Interviewer: The target is a metallopeptidase family protein from Planctomycetota.

Its sequence is: MKRPERSALDPALRERFDRLLEEVLDELPDDVLDLLEECPLVVDDEPSERTLRQMRIGDRDYLCGLYTGIPLTDRSVEHSGVLPDRVQVFRRGVVAAARARKGHVSDRRLKRQIRITVLHEIGHHFGLDEDDLRELGYE

The starting binder is: MNGFKVRIIPVEEDGEKKLYVQVEFSDPDFVLSAEELKSIFESGDFIARRNDYELNIAFVYKP

A model of the two together, with the target as the first chain:
């Protein structure tokens, strides 16, 4: 069965999300920003249908973030233009996680959810300890 | 309870080998501790596949 055709995120909400994401990134300590230089951040409204199927996820609004790292054996293969790692943040999933029971999404909750999602995805790659996570806003 | 689950899903199709490590949470205030994060990477299923599989670590909210 095909997904609903008008599934795109409201453009005003997308612009608000992206502004708040920029604020989150601007608030990160310099040593954390250095880590993000090694692992590009990509923002999409939603995951692909193929990704949802492979993950066995029935709702595109469930996926908040996805780190992708190529296999070690492929790193020894010459692939021009291929980036080894990336972090994806999905606007729909993060908004869904930030939404209050009554349906509104405050700036504070949305920024917090963006921060949690970004830090979860980079934390596993860089081996951050509990003090690092607290400094980054996991509190 | 911590309010999260880890699912490990190996996928092989179209010549691709992908390992999905899904951290599923239901509490929007959930924060994964550094120790919990480390234990995911020490699992046998992860270690067995890390060299040959594209690693995909997903943060999944299921209310």
């Amino acid at each position: 069965m095909k997904r609903p055709e008008r599934s795109a995120l409201d453009p005003a909400l997308r612009e608000r999300f992206d502004r708040l994401l920029e604020e989150v990134l601007d608030e990160l300590p310099d040593d954390v920003l250095d880590l993000l230089e090694e692992c590009p951040l990509v923002v999409d409204d939603e995951p692909s249908e193929r990704t949802l199927r492979q993950m066995r996820i029935g709702d595109r609004d469930y996926l908040c973030g996805l780190y992708t790292g190529i296999p070690l054996t492929d790193r020894s293969v010459e692939h021009s233009g291929v980036l080894p790692d990336r972090v994806q943040v999905f606007r729909r999933g993060v908004v869904a996680a930030a939404r209050a029971r009554k349906g509104h999404v405050s700036d504070r909750r949305l920024k917090r959810q963006i921060r949690i999602t970004v830090l979860h995805e980079i934390g596993h790659h860089f081996g951050l300890d509990e003090d690092d996570l607290r400094e980054l806003g996991y509190e | 309870m911590n309010g999260f689950k880890v699912r490990i899903i190996p996928v092989e199709e179209d010549g691709e080998k992908k390992l999905y490590v899904q951290v599923e949470f239901s509490d929007p205030d959930f924060v994964l501790s550094a120790e919990e994060l480390k234990s995911i990477f020490e699992s046998g299923d992860f270690i067995a596949r890390r060299n040959d599989y594209e690693l995909n670590i997903a943060f999944v909210y299921k209310p």

Designer: Every structure here, and every gain, loss or unchanged result, is computed rather than measured.

Interviewer: Which better describes the mutant with F30V and Y61F: a stronger binder than the starting design, or a weaker one?

Designer: A stronger one, by prediction, so it becomes the parent. Binder position 61, on the third strand, keeps its backbone hydrogen bond with target Y62 and its packing on A96 and A97. Without the hydroxyl it also reaches target A100, as does binder P28. Phenylalanine may suit this nonpolar alanine patch, while V30, in a binder loop, only grazes the target. Neither mutation is tested alone.

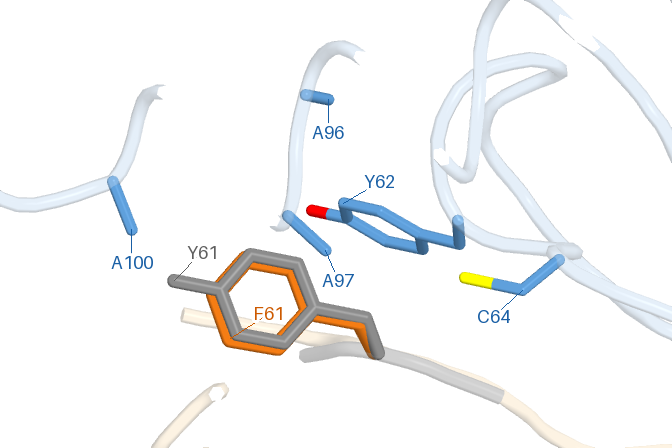
Y61F is shown with the old side chain in gray, the new one in orange, and target Y62, A96, A97 and A100 in blue. These views use one predicted model apiece and draw its polar contacts as dashes; the discussion ignores those that don't recur across predictions.

Interviewer: Do P28Q, E54N and F59H weaken binding?

Designer: Yes, greatly, in the prediction, and no reliable complex emerges. In the parent, F59 pairs its backbone with target C64 and G65 and rests its ring against H120 and E121. Histidine is more polar and may fill that space poorly, but the packing of binder P28 and E54 is also at stake.

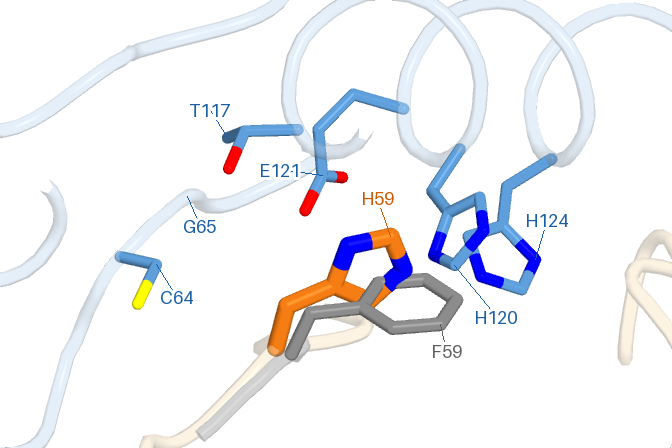
F59H is shown beside target C64, G65, H120 and E121.

Interviewer: If the mutant with S33T and F59Y were made, would it lose its grip?

Designer: Yes, its predicted grip loosens sharply, leaving its placement uncertain. The parent's loop residue S33 has no consistent target contact, and tyrosine adds only a hydroxyl to the ring at 59. The contacts don't explain so large a loss.

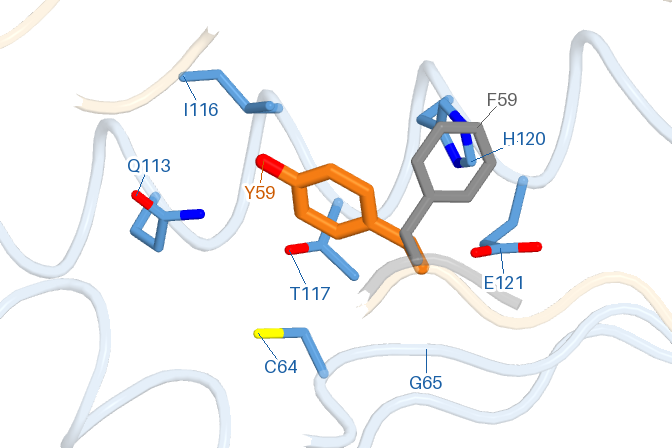
F59Y is shown among target I116, T117, H120 and E121.

Interviewer: Is binding preserved with P28N and F59V?

Designer: No, computed binding is much reduced, with no dependable structure. Valine offers target H120 and E121 less surface than phenylalanine. Asparagine also replaces a rigid loop proline that lies against target A100 and hydrogen-bonds through its backbone to Q113. Either change could matter.

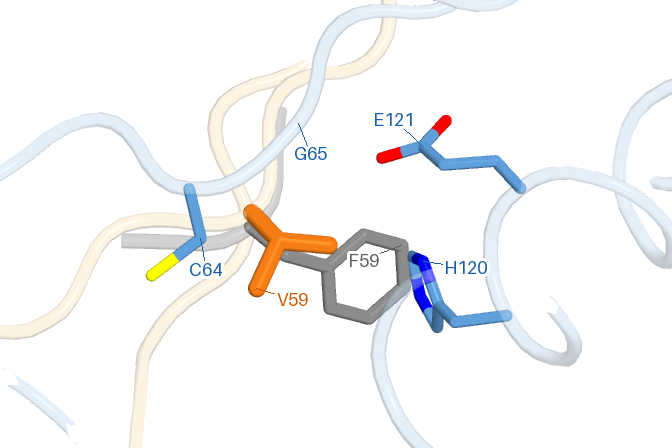
F59V is shown with target C64, G65, H120 and E121.

Interviewer: Do D27F and F59R make a stronger binder than the parent, or a weaker one?

Designer: A far weaker one is predicted, without a settled binding mode. Binder D27 only brushes target R101. Arginine at 59 could in principle pair with target E121, but a long, charged side chain may be hard to accommodate where the ring sits.

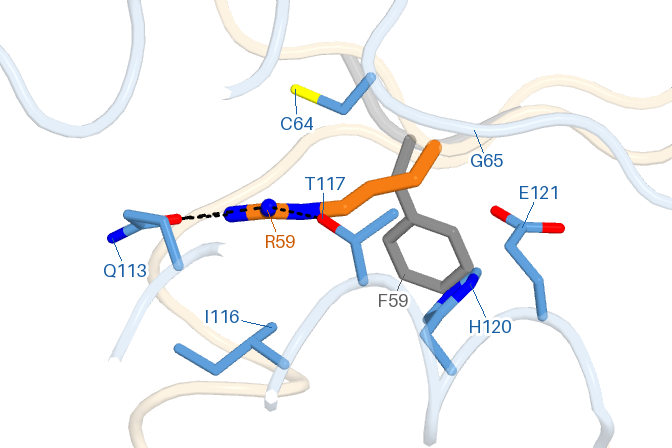
F59R is shown near target Q113, T117, H120 and E121.

Interviewer: Do Q22P and F59N weaken binding?

Designer: Yes, modelled binding falls steeply, and the binder can't be placed reliably. The parent's Q22, on the second strand, lies against target M55 and hydrogen-bonds to its backbone. Proline lacks the backbone NH used in strand pairing and may disturb the sheet, while asparagine removes the ring at 59.

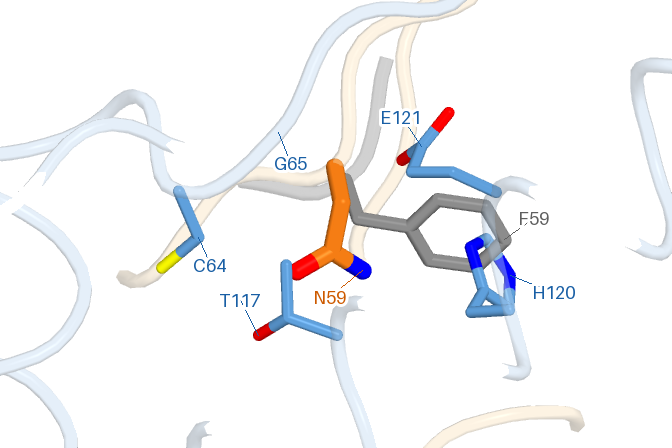
F59N is shown alongside target C64, G65, H120 and E121.

Interviewer: Would the binder lose its grip with L37F and K38R?

Designer: Yes, it is expected to lose much of it, and no trustworthy complex forms. Both positions lie in the binder's helix, where L37 lightly touches target H120 and G123, and K38 skims L128. There may be too little room for bulkier residues, particularly at 37, though such light contacts don't establish that.

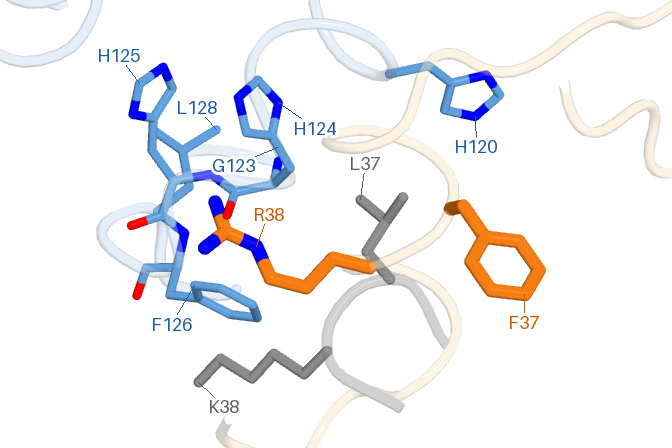
L37F and K38R are laid onto the parent's pose, near target H120, G123, H124 and L128.

Interviewer: Is binding preserved with N51D, E54V and P63D?

Designer: No, predicted binding is reduced. Binder position 51 loses its backbone hydrogen bonds with target L72 and T73. Valine at 54 gives up packing on target T68 and P71, and aspartate at the binder's C-terminus leaves target Y62. Both ends of the third strand seem less anchored, despite new contacts from binder K18 and N56.

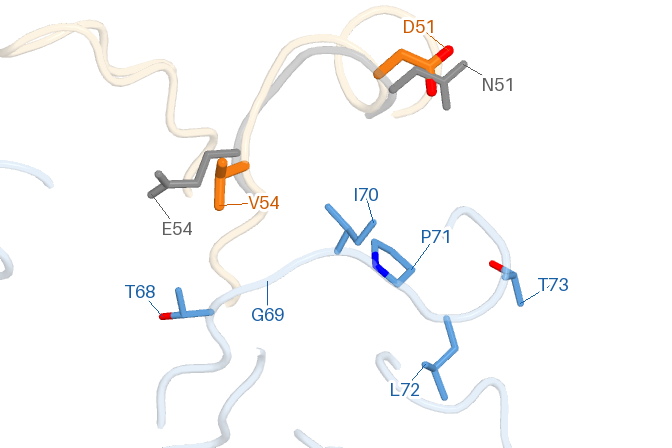
N51D and E54V are shown along the target stretch from T68 to T73.

Interviewer: Is the mutant with V31E, D52E and A58S stronger or weaker?

Designer: Much weaker, as computed, even though binder E31 forms a salt bridge with target R115. It loses valine's packing on target Y138, position 52 loses its hydrogen bond to target T73, and serine puts a polar group against target M55 and L66. Binder P28 and F61 also slip off target A100. The new charge pair apparently can't offset all that.

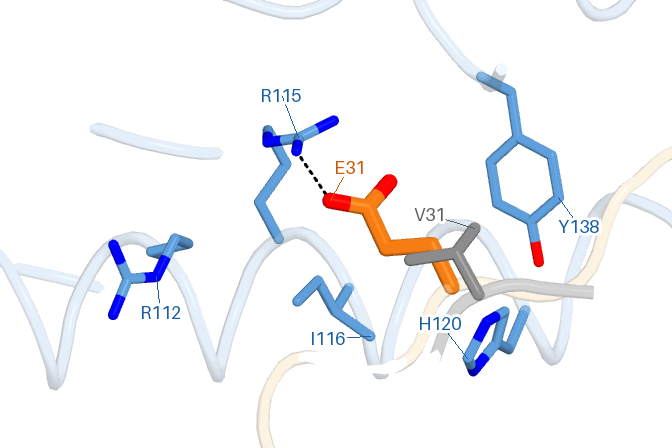
V31E is shown with target R112, R115, I116 and Y138.

Interviewer: Do D27Q and F61V weaken binding?

Designer: Yes, the predicted drop is large, and the bound arrangement is unclear. The mutant lacks the ring that covers target A96, A97 and A100, as well as the charge near target R101. Without a reliable structure, I can't separate those effects.

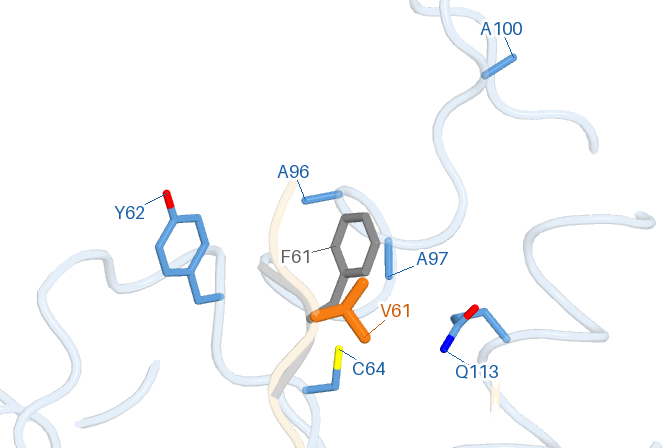
F61V is shown by target Y62, A96, A97 and A100.

Interviewer: Would a mutant with Q22L, L55V and F59T lose its grip?

Designer: No, its modelled grip is about the same, so the parent stays. Threonine at 59 keeps the backbone pairing and hydrogen-bonds to target H120 and E121, perhaps substituting for ring packing. Valine at 55 keeps its backbone bond to target G69 but loses contact with Y67. Leucine at 22 gives up a hydrogen bond and lies against target M55 and I57, a nonpolar match that may compensate.

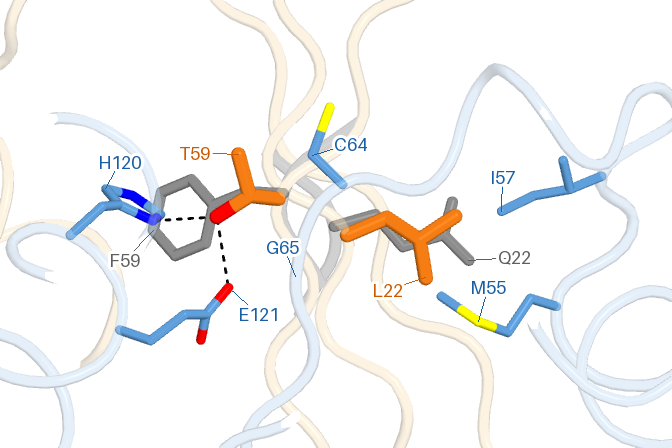
F59T and Q22L are shown with target M55, I57, H120 and E121.

Interviewer: Is binding preserved with P28I, V31A and F59W?

Designer: No, it is predicted to fall drastically, with no credible complex. Tryptophan may be too large beside target H120 and E121. The binder's loop also loses its proline and the valine that meets target I116 and Y138, so the cause is uncertain.

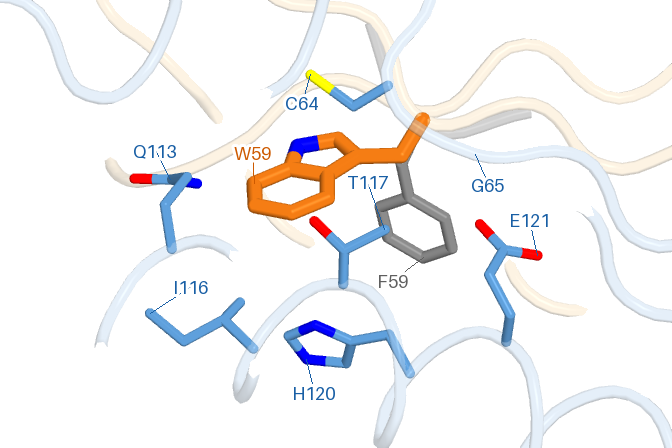
F59W is shown amid target I116, T117, H120 and E121.

Interviewer: Do Q22L and F61P give a stronger binder or a weaker one?

Designer: Neither; predicted binding is equivalent, and the parent stays. Proline at 61 loses the backbone bond to target Y62 and leaves the alanine patch for C64. Meanwhile binder L22 rests on target M55, binder E24 hydrogen-bonds to target Y62, and binder V60 meets target L63. The ring at 61 thus seems dispensable in this setting.

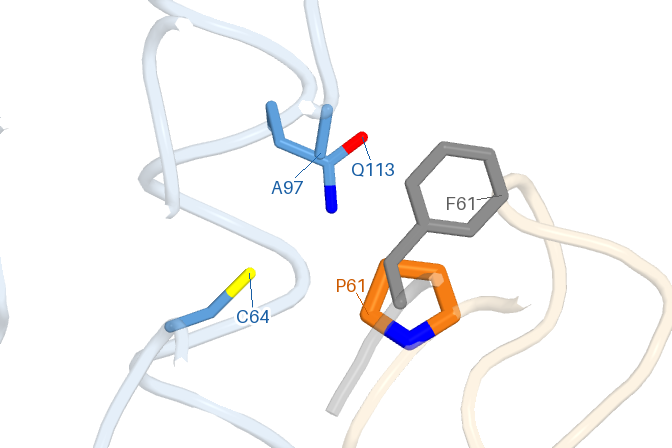
F61P is shown with the parent laid onto the mutant's pose, near target C64, A97 and Q113.

Interviewer: Would V31S, K38F and R50W loosen the binder's grip?

Designer: No, its expected grip is about unchanged, and these mutations aren't kept. Serine at 31 lets go of target I116 and Y138, and tryptophan at 50 only grazes target L72, where arginine packs. Phenylalanine at 38 gains contact with target V77 and H125, which may balance those losses.

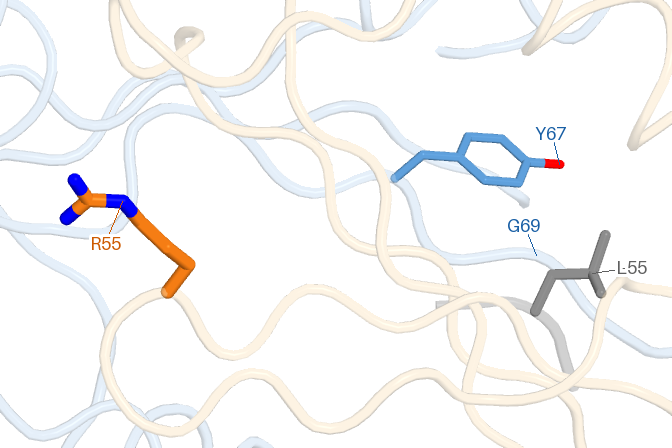
Interviewer: Is binding preserved with Q22I, R50E and F59Y?

Designer: Before that, one comparison is missing: F25R, L32V and L55R, which precedes the K38F mutant. Predicted binding there is far weaker, with no secure placement. The parent's L32 lies against target H120 and its L55 against target Y67. Arginine may suit the latter poorly, and at 25, which has no steady target contact, it may disturb the binder's fold.

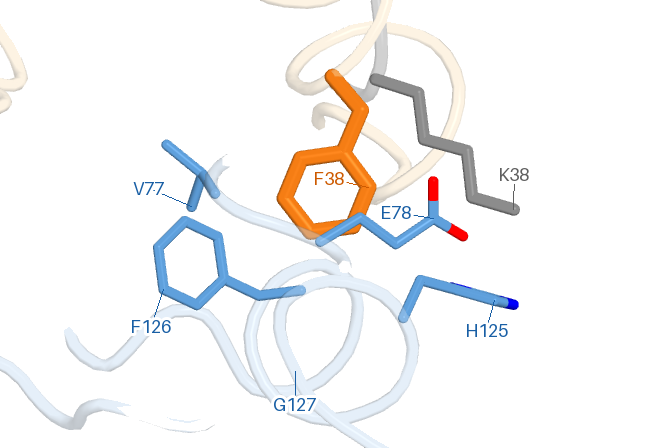
K38F is shown with the parent laid onto the mutant's pose, near target V77 and H125.

Interviewer: And with Q22I, R50E and F59Y, is binding preserved?

Designer: Preserved and improved, by prediction, so this becomes the parent. Tyrosine at 59 keeps the backbone pairing and extends its packing to target H124. Isoleucine at 22 stays on target M55 without the hydrogen bond, while binder E50 leaves target L72. F59Y fares badly alongside S33T, so its effect appears to depend on the accompanying mutations.

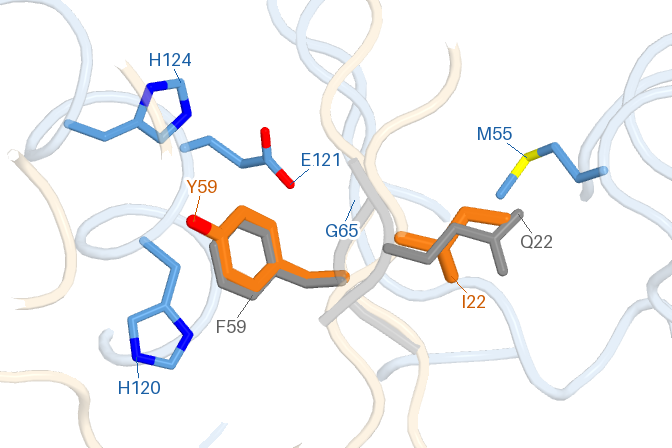
F59Y and Q22I are shown with target M55, H120, E121 and H124.

Interviewer: Which design is best overall?

Designer: This one, carrying Q22I, F30V, R50E, F59Y and Y61F. It is predicted to bind far better than the start, with a confidently modelled interface.

Its sequence is: MNGFKVRIIPVEEDGEKKLYVIVEFSDPDVVLSAEELKSIFESGDFIARENDYELNIAYVFKP

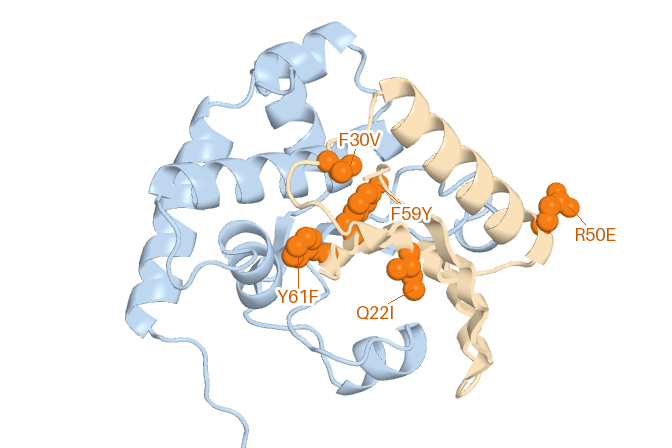
The final complex shows the target in pale blue, the binder in pale orange, and side chains that differ from the start as orange spheres.

Interviewer: What does this target want from a binder?

Designer: The predictions favor a strand whose positions 55, 57, 59 and 61 pair through the backbone with the target between Y62 and G69. They favor nonpolar side chains at 55 and 57 against target Y67, and phenylalanine at 61 on the alanine patch. At 59, phenylalanine suits target H120 and E121, as can tyrosine or threonine in mutants with isoleucine or leucine at 22. Those nonpolar residues, against target M55, appear only in mutants that hold or improve, though never alone.

Around that strand, the best design keeps binder E13, D14 and E16 near target R50, binder D29 near target R112, and nonpolar binder L32, L37 and F41 along the target's histidine-bearing helix. The predictions disfavor combinations that put histidine, valine, arginine, asparagine or tryptophan at 59, loosen the third strand's ends, or place arginine at the nonpolar positions 25 and 55.